The surface this antibody covered was mostly helical, with acidic, polar and nonpolar side chains lying close together and loops along its edges. It belonged to a bacterial HEPN domain-containing protein. Every structure I will describe was predicted, and every change in binding was a model's estimate rather than a measurement.

The target had this sequence: MNKTASIEWLTIAYHDLKSAQILFEANHFTDSIGNDLQQAIEKILKSIFAFKNKKIPKTHNLYELYILTEGLQLQENEINILDTATEYLKEDRYPNPNYILPPKKEIKGVMEFAEELFNIVCNMLGINKKEVIDN

The starting antibody Fv had this one: VH: QVQLVQSGAEVKKPGASVKVSCKGSGYTFANYNIHWVRQAPGQRLEWIGEIIPYTDKTYYNQKFKGRVTLTVDISASTAYMELSSLRSEDTAVYYCARFNQLTLRGDSLDVWGQGTLVTVSS VL: DVVMTQSPLSLPVTPGEPASISCRSSQSLDDFNGVLPLNWYLQKPGQSPQLLIYGASNRASGVPDRFSGSGSGTDFTLKISRVEAEDVGVYYCMQTLEKPYTFGQGTKVEIK

The two are predicted to dock like this:
């Protein structure tokens, strides 16, 4: 098991979580906050593969990452959050006049889930969260 | 609805052991740590320990040194606390609680069981 | 162990009036990421404790906005802007900075 590799992934996930929090408190545009949240959740999930010395899946689809994990169990409403957050990251997106920014209430819910997921994965992997967030 | 339901009241003699159960429902049991807290009559709340279901790792308040054992059965969504070598001073209500960790906002005991009265008397 | 000290230990109140409860820790609870490991719980008569405030100032789900928490370092305060009859019980602060987690002595709030 590769604890060092998993901590590296969780560290950059924490940076994205902290970025999302700062932007949320500043009442920033929710598409930018959503991008940070999608990246945080993606990196949290990828840390599980890094811990097991498995090939890291090359996908941004959070549900796809989730179903490829072993031993992580989420409730239906949490799985729905993965689908919602997956849509926050659009790599080749051109301007779309019909695009509606995520509601702030939705963003808050996704951020709370990402905070929980960080700790769930730390506990699952036997990682003290202070090793990730203390510097 | 997130809920923790504990086993019923116990009456024990000094020197005996007691095992209290705590069954979780409405959430993924393995994803949250279970803490145990007791309250002797007229006294403050007192933290006993923590168990991490994923790893079975435990942390105990040294006050209970060697007398408390925390376990979980994930398949039954149930945590257990066993306290041995009981004394009259162990008469208390024993609570289990779910530990919720929010990385950016703080950790807390967000859901509590109903409590289990353990009475130790001759 | 971190020692938590509450004052007052008994707080008789008139309904509709404000109430304030102090909690002091034996060492700073300031943390490395700006999260304050300080919680407030209410234990109503005959009930289990219930979470009111976490992170010193965040209200738990379903907690009325008349409850507010503040503080940093070693000094923390729970305020009730207008006490209602259902607010009677014993209030506890708790630190989660380091294990063993520790509670204050409790502040009994009752209608006079």
């Amino acid at each position: 098991m590769n604890k060092t590799a998993s901590i590296e992934w969780l560290t950059i996930a924490y940076h994205d979580l902290k970025s999302a929090q700062i932007l949320f408190e500043a009442n920033h545009f929710t598409d930018s906050i959503g991008n940070d949240l999608q990246q945080a959740i993606e990196k949290i999930l990828k840390s599980i593969f890094a811990f097991k010395n498995k090939k890291i899946p090359k996908t941004h689809n959070l549900y796809e990452l989730y179903i490829l994990t072993e031993g992580l169990q989420l409730q239906e409403n949490e799985i729905n959050i993965l689908d919602t957050a997956t849509e926050y990251l659009k790599e080749d997106r051109y301007p779309n006049p019909n695009y509606i920014l995520p509601p702030k209430k939705e963003i808050k819910g996704v951020m709370e889930f990402a905070e929980e997921l960080f700790n769930i994965v730390c506990n699952m992997l036997g990682i003290n969260k202070k090793e990730v967030i203390d510097n | 609805q997130v809920q923790l339901v504990q086993s019923g009241a116990e009456v024990k003699k000094p020197g005996a052991s007691v095992k209290v159960s705590c069954k979780g429902s409405g959430y993924t049991f393995a994803n949250y740590n279970i803490h145990w807290v007791r309250q002797a009559p007229g006294q403050r709340l007192e933290w006993i320990g923590e168990i991490i279901p994923y790893t079975d790792k435990t942390y105990y308040n040294q006050k209970f040194k060697g007398r408390v054992t925390l376990t979980v059965d994930i398949s039954a969504s149930t945590a257990y606390m066993e306290l041995s070598s009981l004394r009259s001073e162990d008469t208390a209500v024993y609570y289990c609680a779910r530990f919720n960790q929010l990385t950016l906002r703080g950790d807390s005991l967000d859901v509590w069981g109903q409590g289990t009265l353990v009475t130790v008397s001759s | 162990d971190v020692v938590m000290t509450q004052s007052p230990l008994s707080l008789p109140v008139t309904p509709g009036e404000p109430a304030s409860i102090s909690c002091r820790s034996s060492q700073s609870l300031d943390d490395f990421n700006g999260v304050l490991p300080l919680n407030w719980y209410l234990q109503k008569p005959g009930q289990s404790p219930q979470l009111l405030i976490y992170g010193a100032s965040n209200r738990a789900s379903g907690v009325p906005d008349r409850f507010s928490g503040s503080g940093s370092g070693t000094d923390f305060t729970l305020k009730i802007s207008r006490v209602e009859a259902e607010d009677v019980g014993v209030y506890y602060c708790m630190q989660t900075l380091e294990k063993p987690y520790t509670f204050g002595q409790g502040t009994k709030v009752e209608i006079k």

Numbering ran sequentially along each chain. I will mark antibody residues VH or VL, so any numbered residue without that label is the target's.

At the start, the third heavy-chain loop, CDR-H3, lay across Glu115 and Asn119 and reached over to Tyr14, Leu17, Lys18 and Gln21. CDR-H1 met the loop around Gln73, CDR-H2 rested against Asn123 and Met124, and CDR-L1 touched Ile133 and Asp134. Each mutant carried one swap and was compared with the best design up to that point, which I will call the reference.

The first mutant, VH L104H in CDR-H3, was predicted to bind far worse. The leucine had nestled against Leu17, Lys18, Gln21 and Glu115, while its backbone hydrogen-bonded to Gln21 and Glu115. The mutant could not be placed reliably, so I can only infer that a flat, polar ring was a poor substitute for a branched hydrocarbon.

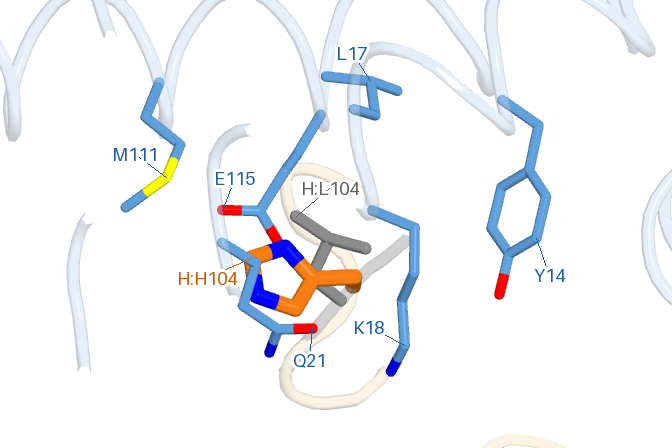
VH L104H laid onto the reference pose, with the old side chain gray, the new one orange, and target residues including Leu17, Lys18, Gln21 and Glu115 blue. Each close-up shows one of several predicted models, with close polar atoms joined by dashes; some don't hold up in repeat predictions, and the text doesn't count them.

Next door, with VH R105T, predicted affinity rose. The arginine had leaned on Glu112 and formed salt bridges with both Glu112 and Glu115. Threonine gave those up, kept the backbone hydrogen bond to Glu115 and added one from its side chain, while the backbone of VH Thr103 also bonded to Glu115. Compact hydrogen bonding may have been worth more here than charge pairing by a long, flexible side chain. This mutant became the reference.

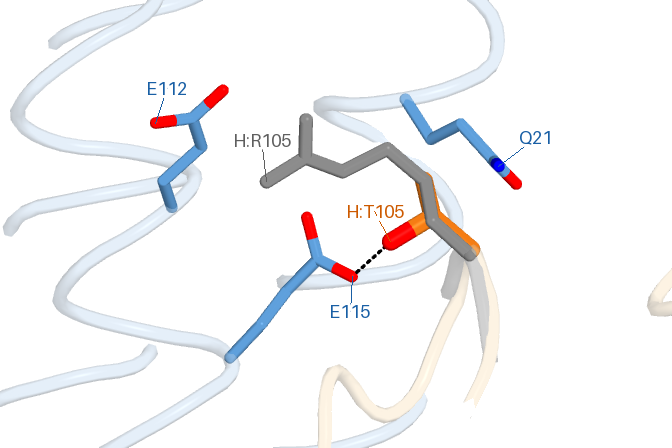
VH R105T beside target residues Gln21, Glu112 and Glu115.

VH L104D sent computed binding sharply down. In the reference, the leucine now touched Tyr14 as well as its earlier partners. Aspartate yielded no trustworthy structure, but it would have brought a negative charge close to Glu115. Taken with the histidine result, this suggested that the site preferred a nonpolar occupant.

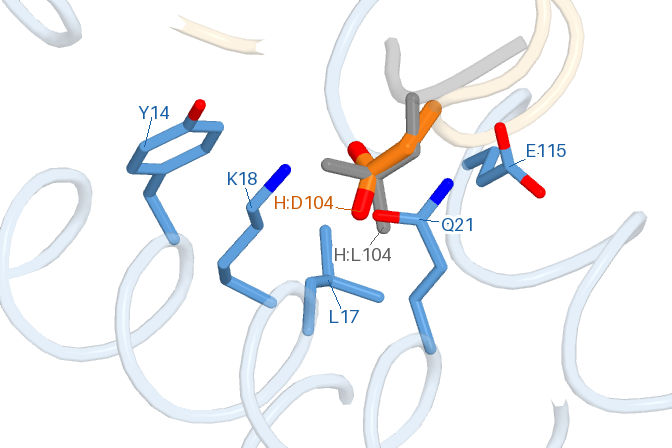
VH L104D laid onto the reference pose, among Tyr14, Leu17, Lys18, Gln21 and Glu115.

The mutant VH T103R, also in CDR-H3, was expected to be a much weaker binder. The threonine had sat against Tyr14, Phe118 and Ile133 and hydrogen-bonded with Glu115 and Asn119. The arginine's placement remained uncertain, though a long, charged side chain was plausibly hard to accommodate among those aromatic and aliphatic neighbours.

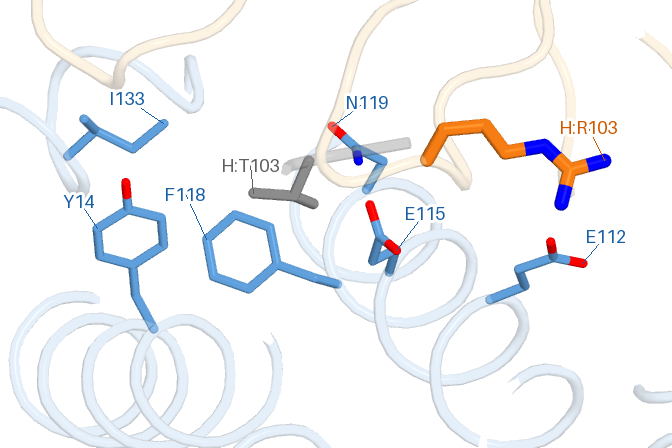
VH T103R laid onto the reference pose, near Tyr14, Phe118, Asn119 and Ile133.

At the same position, VH T103V was predicted to bind better. Valine has nearly the shape of threonine, with a methyl in place of the hydroxyl. It lost the hydrogen bonds to Glu115 and Asn119 and pressed against Tyr14, Glu115 and Phe118. Burying a hydroxyl means stripping away its water, and those bonds may not have repaid the cost. The valine joined VH Thr105 in the reference.

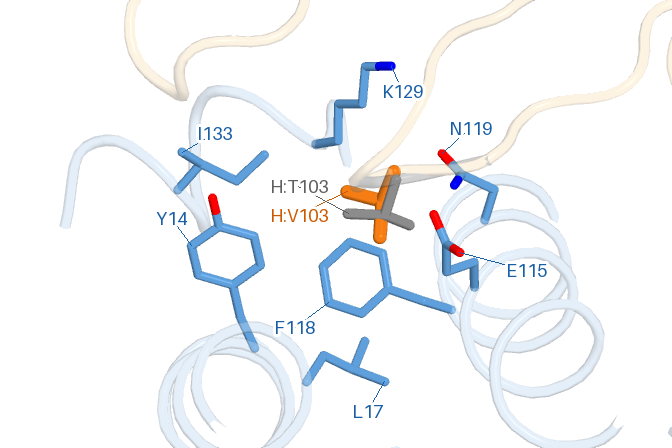
VH T103V among target residues Tyr14, Glu115, Phe118 and Asn119.

One step back along the loop, VH L102R left predicted affinity about level. Leucine had rested on Glu115 and Glu116. Arginine kept those contacts, reached Glu112 and formed a salt bridge with Glu116, which VH Asn100 now touched too. Perhaps the cost of ordering and desolvating the arginine cancelled the gain. The reference kept its leucine.

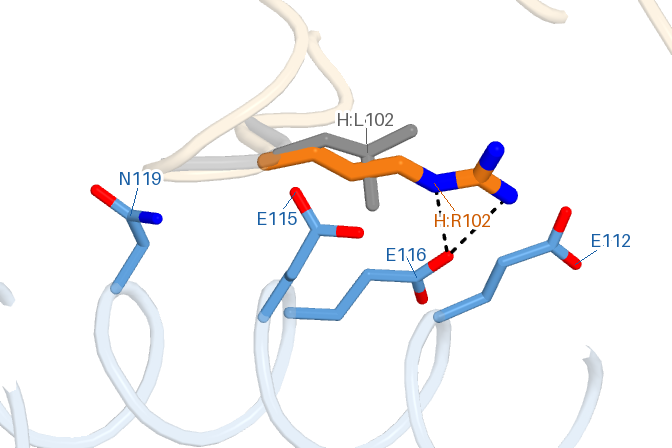
VH L102R with target residues Glu112, Glu115, Glu116 and Asn119.

In CDR-H2, VH I52Q made little difference to computed binding. Glutamine lay against Asn123 just as isoleucine had. Elsewhere, the backbone of VH Asn31 gained a hydrogen bond to Asn123 and VH Tyr32 met Ile120, while VH Gln101 lost its bonds to Asn119 and Asn123. These and other shifts seemed to balance, and the swap was not kept.

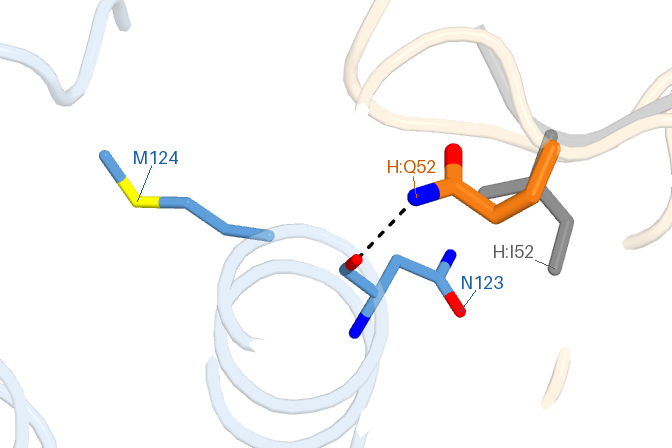
VH I52Q next to target residues Asn123 and Met124.

Back in CDR-H3, predicted affinity fell steeply with VH V103S. Valine had fitted against Tyr14, Glu115 and Phe118, and serine gave no dependable model to compare. A hydroxyl alone was an unlikely explanation, since threonine had been tolerated. More probably, serine lacked the branched carbon bulk needed to fill the space.

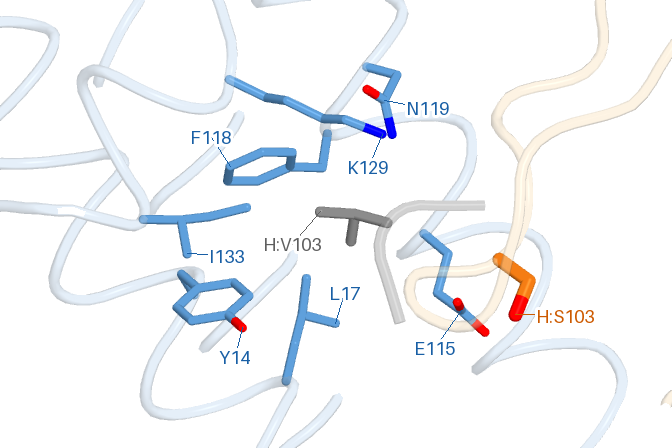
VH V103S laid onto the reference pose, near Tyr14, Glu115, Phe118 and Ile133.

The CDR-H1 swap VH N33V was expected neither to help nor to hurt. Asparagine had hydrogen-bonded to Asn123, which valine only grazed. Once again VH Gln101 lost its bonds to Asn119 and Asn123, while VH Asn31 bonded to Asn123 and VH Tyr32 reached Ile120. The polar network apparently had alternative arrangements of similar worth, and the reference stood.

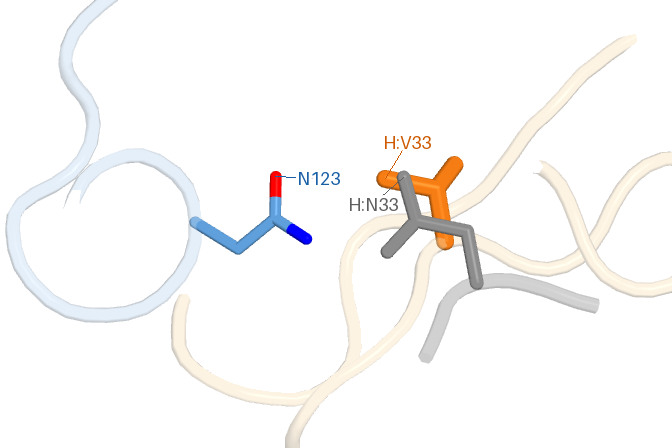
VH N33V beside target residue Asn123.

With VH L102G in CDR-H3, computed binding went down. Where leucine had covered Glu115 and Glu116, glycine merely brushed Glu115, Asn119 and Lys129. New contacts nearby, including VH Tyr32 against Glu116, did not make up the difference. Removing the side chain probably sacrificed packing and may also have loosened the loop.

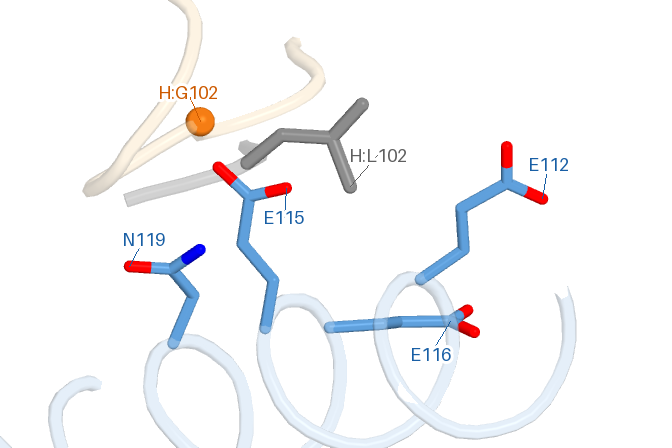
VH L102G with target residues Glu112, Glu115, Glu116 and Asn119.

VH Y54F, in CDR-H2, was predicted to bind worse. Both rings lay against Asn123 and Met124, and VH Val103 even gained a contact with Ile133. The contacts therefore did not explain the loss. The missing hydroxyl was the only chemical difference, though it had shown no hydrogen bond to the target.

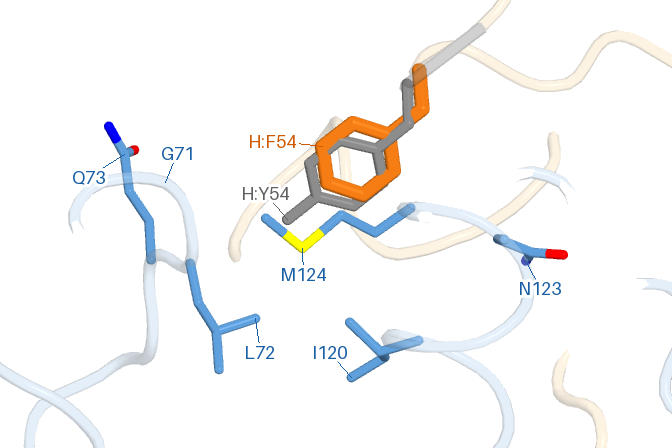
VH Y54F near target residues Gln73, Ile120, Asn123 and Met124.

The swap VH L102V was expected to hurt. Valine held on to Glu115 but lost leucine's contact with Glu116. Since arginine had matched leucine while glycine and valine fell short, reach seemed to matter more at this CDR-H3 position than simply being nonpolar.

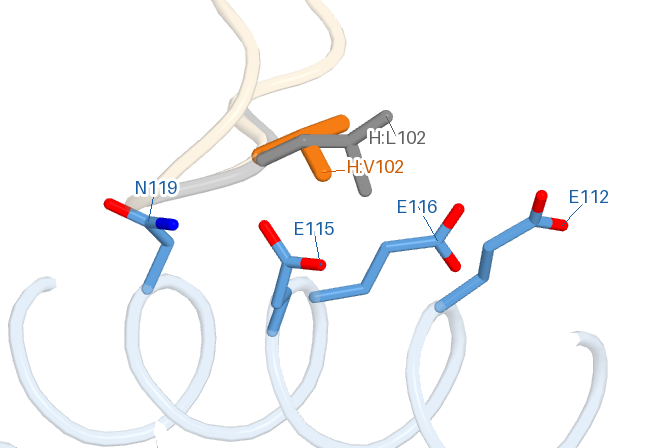
VH L102V beside target residues Glu112, Glu115, Glu116 and Asn119.

For VH T55P, in CDR-H2, predicted affinity fell. Threonine had only skimmed Asn123, Met124 and Gly126, and proline skimmed Asn123 alone. Beyond that, VH Tyr54 came away from Asn123, and VH Gln101 lost its bond to Asn123 and traded its backbone bond to Asn119 for a side-chain one. Proline's constrained backbone may have shifted how the loops sat.

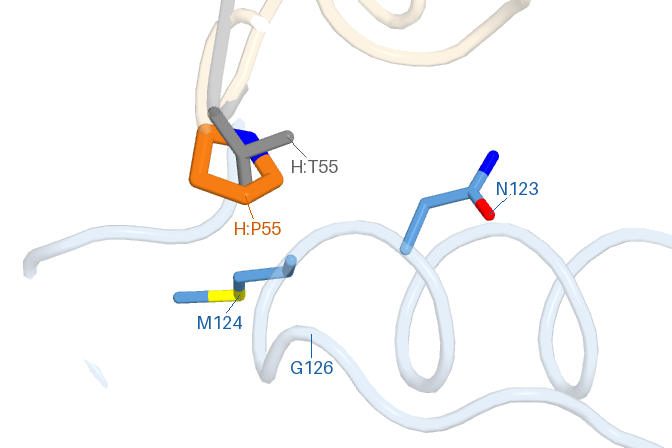
VH T55P with target residues Asn123, Met124 and Gly126.

Beside it, VH Y54L was expected to be a weaker binder. Leucine retained the tyrosine's contact with Met124 but not with Asn123, and VH Gln101 lost its hydrogen bonds to Asn119 and Asn123. Together with the phenylalanine result, this suggested that the full tyrosine, hydroxyl included, suited this edge better than a purely nonpolar group.

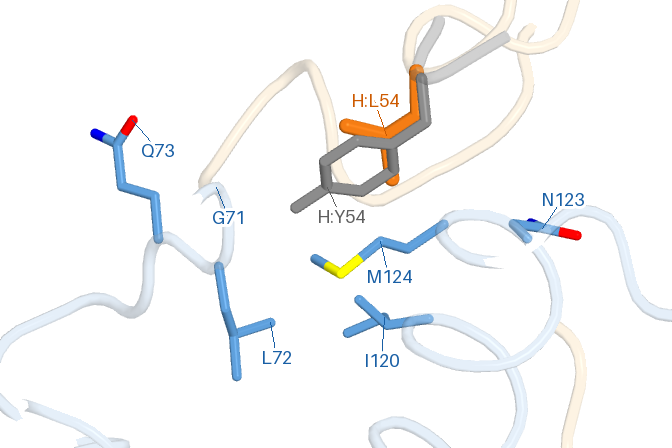
VH Y54L near target residues Gln73, Ile120, Asn123 and Met124.

Near the start of CDR-H3, VH N100K made computed binding go up. Asparagine had scarcely reached Glu116, whereas lysine lay against it and formed a salt bridge, and VH Tyr32 closed in on the same glutamate. Added length and positive charge apparently turned a marginal contact into a useful one. This mutant became the reference.

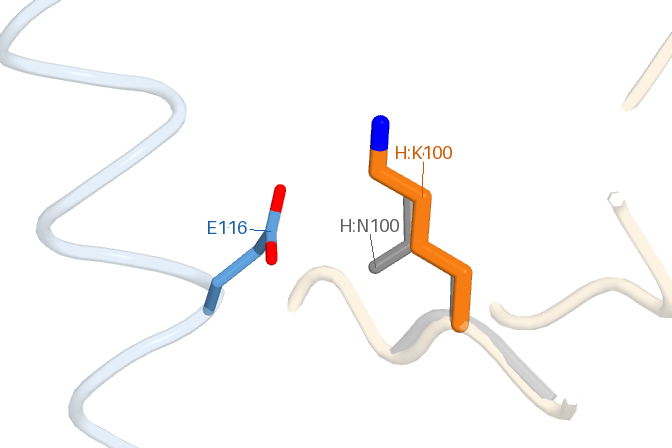
VH N100K beside target residue Glu116.

With VH V103I, predicted affinity stayed about the same. In this reference the valine touched Tyr14, Glu115, Phe118 and Ile133. Isoleucine kept all of those and added Lys129, while VH Tyr32 no longer pressed on Glu116. The site seemed to have room for an extra carbon without rewarding it, so valine stayed.

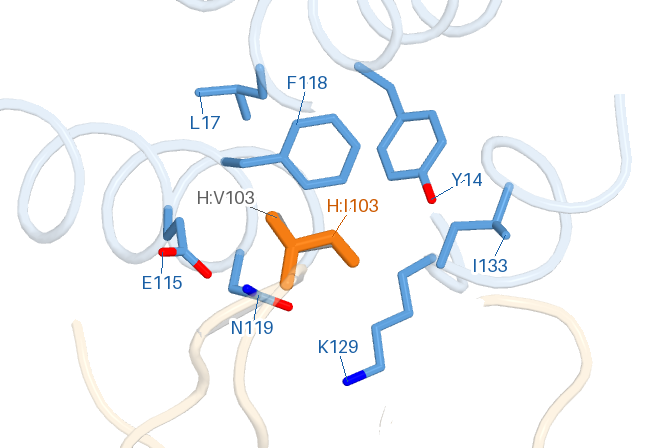
VH V103I among target residues Tyr14, Glu115, Phe118, Lys129 and Ile133.

The best design overall thus carried VH R105T, VH T103V and VH N100K. It was predicted to bind far better than the start, and its interface was modelled with confidence.

Its sequence was: VH: QVQLVQSGAEVKKPGASVKVSCKGSGYTFANYNIHWVRQAPGQRLEWIGEIIPYTDKTYYNQKFKGRVTLTVDISASTAYMELSSLRSEDTAVYYCARFKQLVLTGDSLDVWGQGTLVTVSS VL: DVVMTQSPLSLPVTPGEPASISCRSSQSLDDFNGVLPLNWYLQKPGQSPQLLIYGASNRASGVPDRFSGSGSGTDFTLKISRVEAEDVGVYYCMQTLEKPYTFGQGTKVEIK

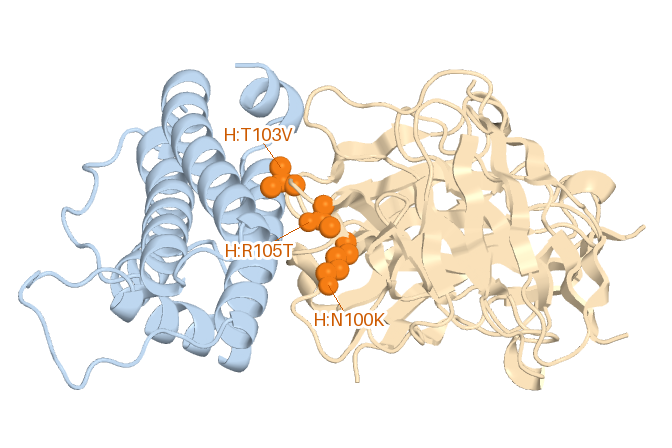
The whole final complex, with the target pale blue, the antibody pale orange, and the side chains that differ from the start as orange spheres.

So what did this target want from a binder? The predictions favored a nonpolar core in CDR-H3: valine or isoleucine at VH 103, against Tyr14, Phe118 and Ile133, and leucine at VH 104, against Leu17, Lys18 and Gln21. Along the acidic patch they favored lysine at VH 100 to pair with Glu116, a side chain at VH 102 long enough to reach that same glutamate, and a small hydrogen-bonding threonine at VH 105 for Glu115. Positive charge had to be judged by position, since it was expected to help at VH 100, was neutral at VH 102 and lost out to threonine at VH 105.

Around Asn123 and Met124, the predictions favored tyrosine at VH 54 and tolerated the swaps tried at VH 33 and VH 52. They argued against proline at VH 55 and short side chains at VH 102, and most strongly against arginine or serine at VH 103 and histidine or aspartate at VH 104.